# Designing a nanobody against a PqqD family protein

The target was a PqqD family protein from Candidatus Schekmanbacteria.

Target sequence: MLNNESIVEKNPSILCTELDNEAVLLDLETKCYYGLNEVALQIWNLINGTRKINSIAENICKLFEVAPEKALGSVTKLVKEFEDNGLVTVKSSSGNKPE

Starting nanobody, numbered sequentially along the chain: EVQLVESGGGLVQPGGSLRLSCAASGRDFIVIEMGWYRQAPGKGRELVAGIDVLGGSTGYADSVKGRFTISRDNAKNTLYLQMNSLRPEDTAVYYCAFEILKRLGSLTPSKEYWGQGTLVTVSS

The predicted pose of the binder on its target:
Amino acid sequence: MLNNESIVEKNPSILCTELDNEAVLLDLETKCYYGLNEVALQIWNLINGTRKINSIAENICKLFEVAPEKALGSVTKLVKEFEDNGLVTVKSSSGNKPE
Amino acid sequence: EVQLVESGGGLVQPGGSLRLSCAASGRDFIVIEMGWYRQAPGKGRELVAGIDVLGGSTGYADSVKGRFTISRDNAKNTLYLQMNSLRPEDTAVYYCAFEILKRLGSLTPSKEYWGQGTLVTVSS
């Protein structure tokens, strides 16, 4: 499950074409297209397989001058939509390592 | 709601020409792909010609290369098919189809829209 410590990575089959400050994603495996608005594109561009959701939200908060709690909520919701549509996958969460 | 309307079909002699049109109604959308398809009686629907709007390329079925030309008018979201040197085997119902993104929020899946079809009959 996604939380503020989760790290996601882009599905490598997704192509992104930017149109001004918006974008179109193409999933080469499903042949589905998706539109991203300006904020969604910035969130997409911050997903690099190493940033935690909390870190993405901090960047969004600065970039769009919104409250930190609002940024975290919006980023978490959108990243879950990306996951639900197969656009990203969750890497191992930063949990305890009892082994 | 987006609706596609084809026009320009009819009866034509072999060797003749027809120009098909397909207009998209509606606002606040981006067209990603456009295409003409046809379905002859008793056969499956096949792609005739297409435009990859984002990639900026066009493609044709081998059976129509050199005879048919696909084009579009960006300002009106209208797609055309110029059909020259028509043959009896081109007889079919011709359909236009658009892959469209509506601007509806942060993440919006595209949707494929189809016209009702226009009949082209090529007979001697």

Nothing here was measured in a laboratory: every structure and every effect on binding is a computed prediction.

## Round 1: P109V

We begin in the binder's CDR3, where Pro109 rested against the target's Tyr34 and was replaced by valine. The result was a large predicted loss, so the starting design remained the current lead.

No reliable binding pose emerged for the variant. Proline restricts the backbone, and this one sat between residues that hydrogen-bonded to the target's main chain. Its ring probably held that stretch in shape as well as touching the tyrosine.

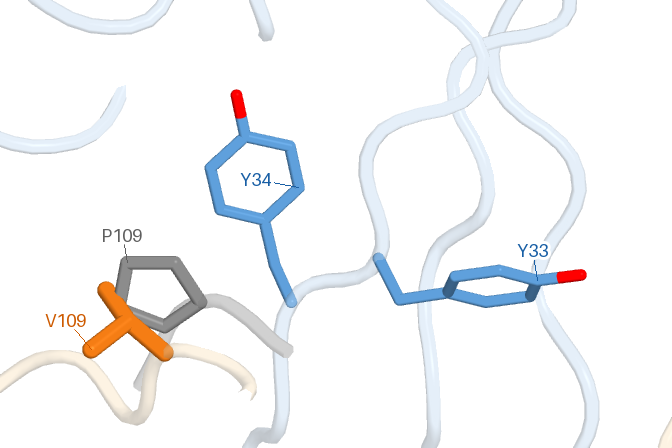
P109V beside the target's Tyr33 and Tyr34, with the old side chain in gray, the new one in orange and target residues in blue. Throughout, dashed lines are the polar contacts of just the one model drawn; the text goes by what most predictions agree on, which may be fewer bonds.

## Round 2: I30R

Over in CDR1, Ile30 only grazed the target's Leu19. Changing it to arginine brought a predicted gain, and this variant became the current lead.

Arg30 lay against Leu19 and formed a salt bridge with the target's Glu22. Arginine likely suited the spot because its long hydrocarbon stem could cover a leucine while its positive tip reached an acid.

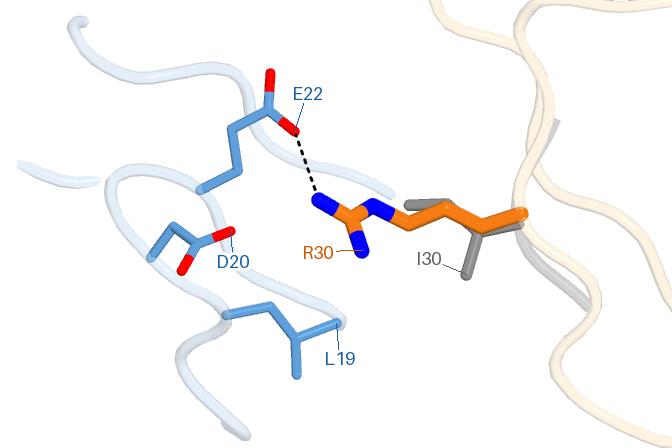
I30R with the target's Leu19, Asp20 and Glu22.

## Round 3: S110Q

Back in CDR3, Ser110 sat against the target's Tyr33, pairing with it backbone to backbone and also hydrogen-bonding to that backbone through its side chain. With glutamine here, the predicted loss was large, and serine stayed.

The complex could not be modelled with confidence. Where two main chains run this close, a short hydroxyl side chain fits well, and glutamine was probably too long to take its place.

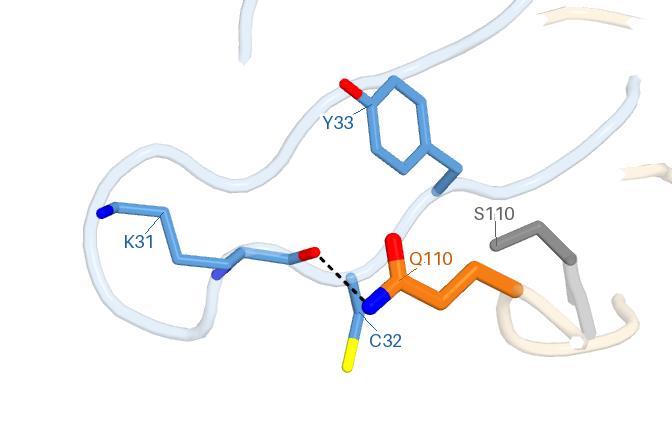
S110Q with the target's Lys31, Cys32 and Tyr33.

## Round 4: I32V + T108N

Here two substitutions came together. In CDR1, Ile32 leaned on the target's Tyr33, while in CDR3, Thr108 made a backbone hydrogen bond with the target's Gly35. The pair gave a predicted gain, and both joined the current lead.

Val32 and Asn108 kept those same contacts. What changed was nearby: the binder's Leu101 now also touched Tyr33, and its Ser106 added a hydrogen bond to the target's Asn37. The loops may have settled more snugly, but we cannot credit either substitution alone.

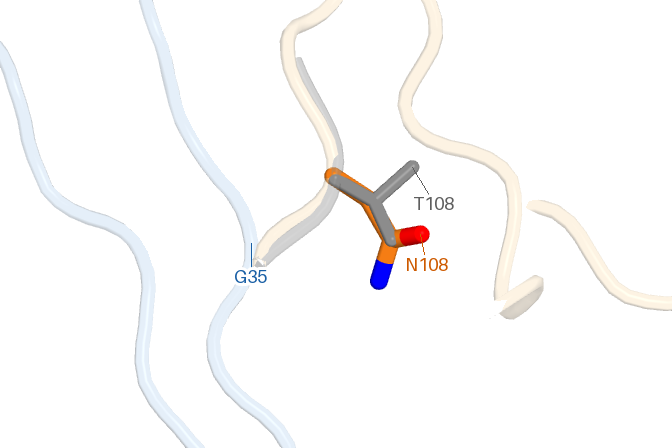
T108N next to the target's Gly35.

## Round 5: L54K + G105A

Leu54 in CDR2 covered the target's Val24, and Gly105 in CDR3 just brushed the target's Asn37. They became lysine and alanine, respectively. A large predicted loss followed, and neither was kept.

The variant had no dependable pose. Lysine may have put a charge against a nonpolar patch, or alanine may have restricted the loop. This round could not separate the two.

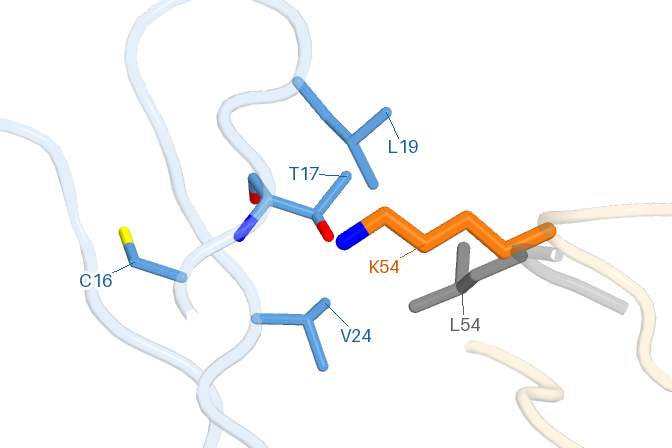
L54K, laid onto the earlier design's pose, with the target's Cys16, Thr17, Leu19 and Val24.

## Round 6: E99L + S110D

Both of these CDR3 positions met the target's Tyr33: Glu99 rested on it, and Ser110 both touched it and bonded to its backbone. Leucine and aspartate in their places produced a large predicted loss, leaving the current lead unchanged.

Again the binder could not be placed reliably. Recall that glutamine alone at 110 had the same effect, which makes aspartate a plausible suspect, though leucine may have contributed too.

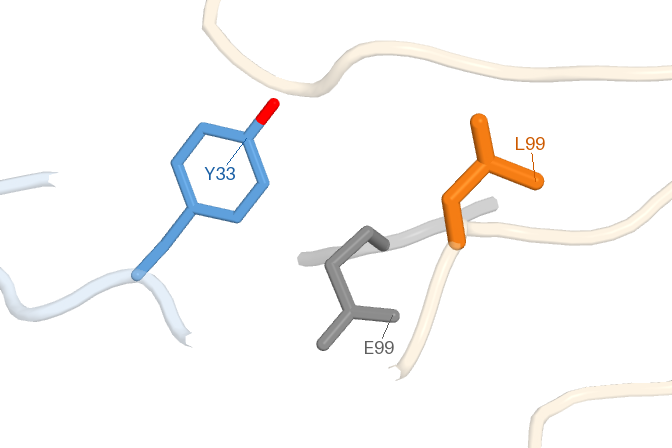
E99L, laid onto the earlier design's pose, beside the target's Tyr33.

## Round 7: R30Y

Now consider Arg30, which lay along the target's Leu19 and paired with its Glu22. Tyrosine in this CDR1 position came out as a large predicted loss, so arginine was retained.

Tyr30 did hydrogen-bond to Glu22, but the salt bridge and the Leu19 packing were gone. A rigid, neutral ring apparently could not stand in for a flexible, charged chain, even when it reached the same partner.

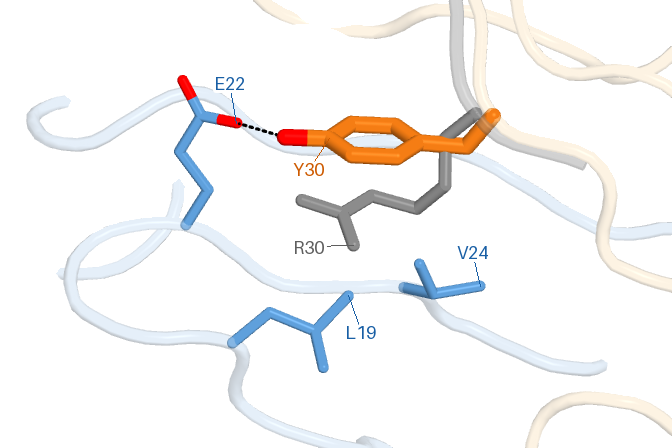
R30Y with the target's Leu19, Glu22 and Val24.

## Round 8: E99R

Glu99, the CDR3 residue resting on the target's Tyr33, was changed to arginine, reversing its charge. Predicted binding was essentially unchanged, and the current lead kept glutamate.

Arg99 rested on Tyr33 too. That suggests the sign of the charge mattered little, and that either long, flexible side chain could lie against the ring.

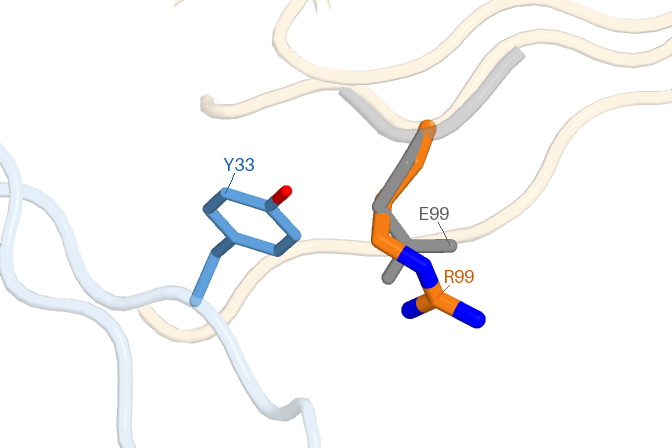
E99R beside the target's Tyr33.

## Round 9: L101P

Leu101 in CDR3 reached across the target's Val24, Tyr33, Tyr34 and Gly35. Putting proline there led to a large predicted loss, and the substitution was dropped.

No trustworthy pose was found. Proline probably lacked the reach to fill this largely nonpolar patch, and it may also have bent the loop. Notice that the residue which served well at 109 did not transfer to 101.

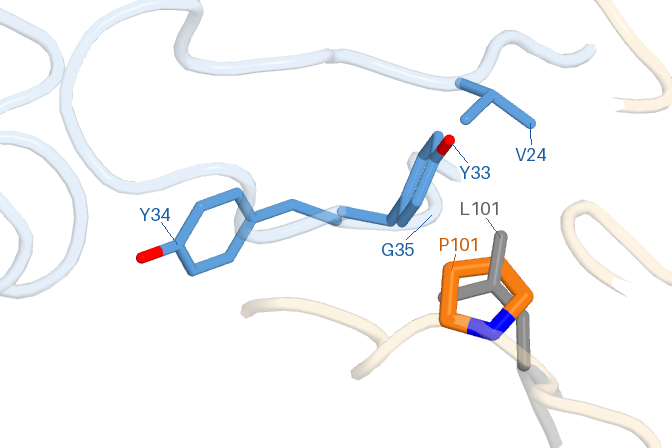
L101P with the target's Val24, Tyr33, Tyr34 and Gly35.

## Round 10: G105S

Gly105, in faint contact with the target's Asn37, was replaced by serine. The prediction showed neither gain nor loss to speak of, so glycine stayed in CDR3.

Ser105 likewise only skimmed Asn37. There seemed to be room for a small side chain, with little for it to do. This shifts suspicion for round 5 toward L54K, although that substitution was not tested alone.

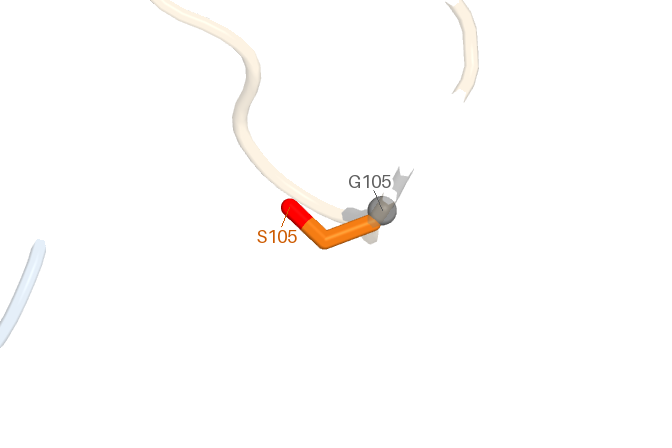
G105S, with no target residue close enough to be drawn.

## Round 11: R30N

We return to Arg30, with its packing on the target's Leu19 and its salt bridge to Glu22. Asparagine registered a predicted loss, and the current lead stood.

Asn30 held no lasting contact with the target, presumably because it was too short and carried no charge. Yet it cost less than tyrosine, which had kept a hydrogen bond. The contacts alone did not explain that order.

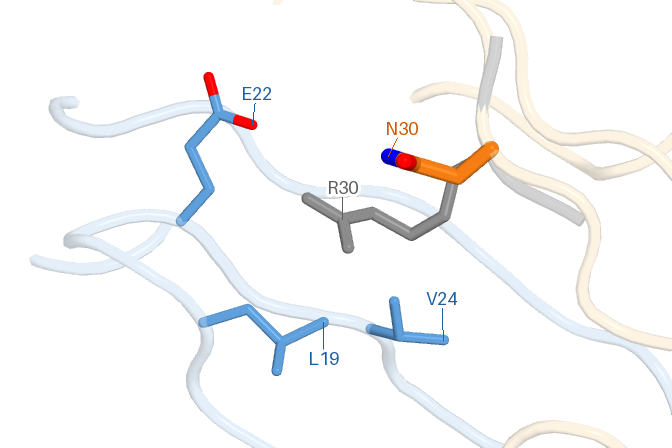
R30N with the target's Leu19, Glu22 and Val24.

## Round 12: V32T

Val32 in CDR1 sat against the target's Tyr33. Threonine has nearly the same shape, with a hydroxyl in place of a methyl group. The swap caused a large predicted loss, and valine remained.

Thr32 no longer stayed in touch with the target. The binder's Leu54 picked up contact with Tyr33, while its Ser106 lost the added hydrogen bond to the target's Asn37. Since isoleucine and valine had both packed here, polarity was the likely problem, and its effects seemed to spread across the interface.

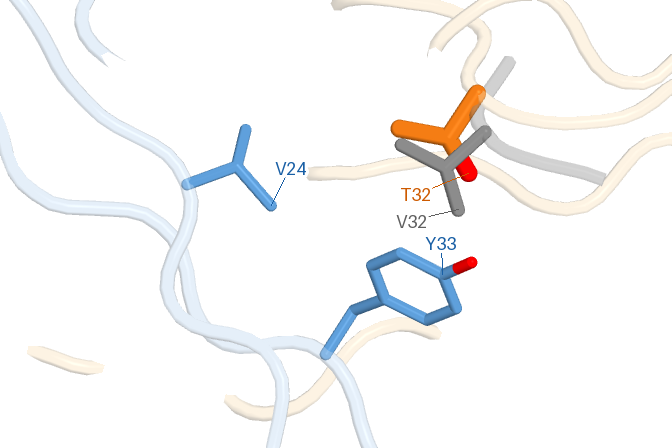
V32T with the target's Val24 and Tyr33.

## Round 13: L107V

Leu107 in CDR3 nestled among the target's Tyr34, Glu81, Phe82 and Leu87, where a strand meets a helix. Shortening it to valine left the prediction about level, and leucine was kept.

Val107 still touched Tyr34 and Phe82, but exchanged Glu81 and Leu87 for the target's Leu36 and Leu78. This pocket apparently offered more than one way to seat a branched, nonpolar side chain.

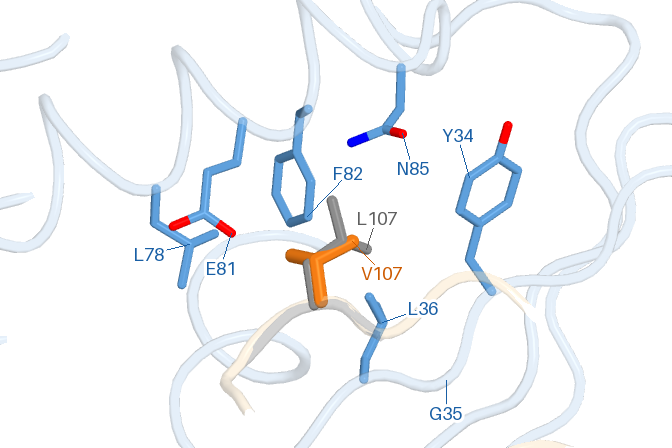
L107V among the target's Tyr34, Gly35, Leu36, Leu78, Glu81, Phe82 and Asn85.

## Round 14: R103S

Like Arg30, Arg103 in CDR3 formed a salt bridge with the target's Glu22. Its replacement by serine meant a predicted loss, so the arginine stayed.

Ser103 made no stable contact with the target. The simplest reading is that Glu22 benefited from both arginines, and that the one in CDR1 could not fully cover for its missing partner.

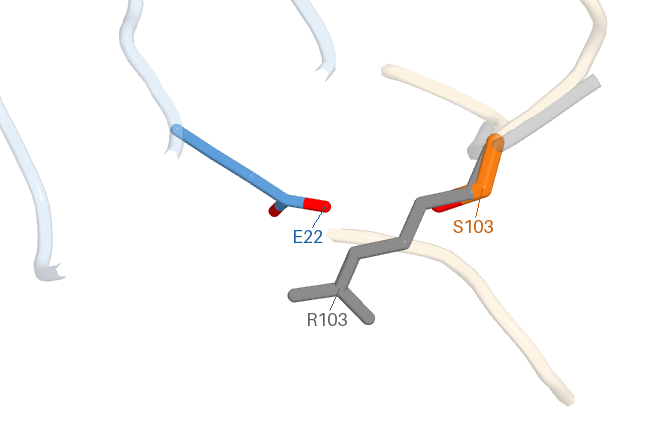
R103S near the target's Glu22.

## Round 15: L101I

Leu101, spanning the target's Val24, Tyr33, Tyr34 and Gly35, was exchanged for its isomer isoleucine. This yielded a predicted gain, and the variant took over as the current lead.

Ile101 kept Val24, Tyr34 and Gly35 but let go of Tyr33, so added contact at this position was not the explanation. Branching closer to the backbone may have fitted the patch better or steadied CDR3.

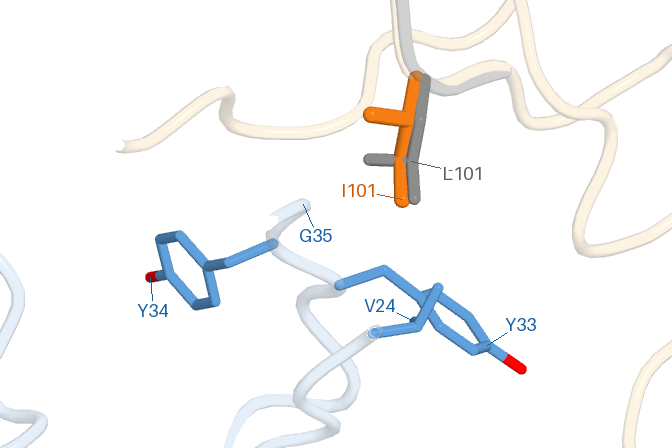
L101I with the target's Val24, Tyr33, Tyr34 and Gly35.

## Round 16: E99Y

Glu99 in CDR3, still lying against the target's Tyr33, was changed to tyrosine. The outcome was a large predicted loss, and the current lead held.

You might have expected the rings to stack, but Tyr99 formed no persistent target contact, and the binder's Leu54 came to touch Tyr33. Given that glutamate and arginine both fitted, the bulky, rigid ring was probably the obstacle.

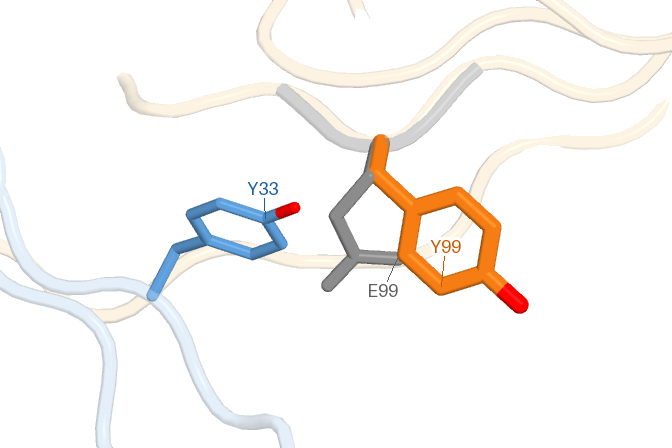
E99Y near the target's Tyr33.

## What this target wants from a binder

The best design came from round 15 and carried I30R + I32V + L101I + T108N. It showed a large predicted gain over the start, with a confidently modelled interface.

Final sequence: EVQLVESGGGLVQPGGSLRLSCAASGRDFRVVEMGWYRQAPGKGRELVAGIDVLGGSTGYADSVKGRFTISRDNAKNTLYLQMNSLRPEDTAVYYCAFEIIKRLGSLNPSKEYWGQGTLVTVSS

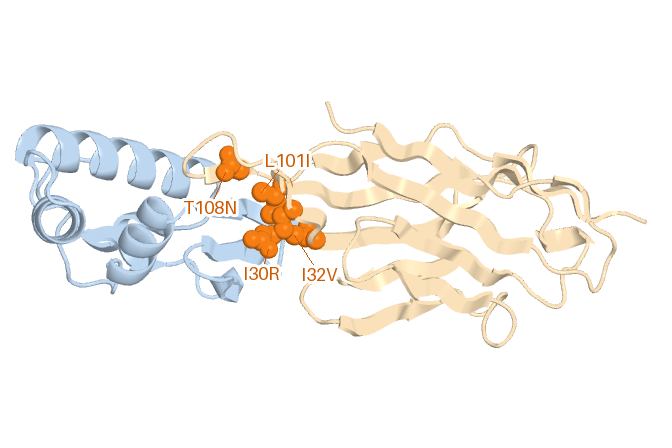
The whole final complex, with the target in pale blue, the binder in pale orange and the side chains that differ from the start as orange spheres.

So what should you take away? First, the predictions favored a CDR3 running along the target's backbone, with Ser106, Asn108 and Ser110 bonded to the target's Asn37, Gly35 and Tyr33, respectively. That arrangement appeared to need proline at 109 and a small serine at 110.

Second, they favored branched, nonpolar side chains on the target's nonpolar surface: valine at 32 against Val24 and Tyr33, isoleucine at 101 against Val24, Tyr34 and Gly35, and leucine or valine at 107 by Tyr34 and Phe82. The binder's Leu54 also covered Val24, and its Glu33 hydrogen-bonded to the target's Tyr33, though neither was tested alone.

Third, they favored long, positive side chains around the target's Glu22, supplied by arginines at 30 and 103. Position 99 accepted a flexible chain of either charge, and 105 accepted glycine or serine.

Finally, the predictions argued against neutral replacements for those arginines, a polar group at 32, an aromatic ring at 99, proline at 101, valine at 109 and a longer side chain at 110.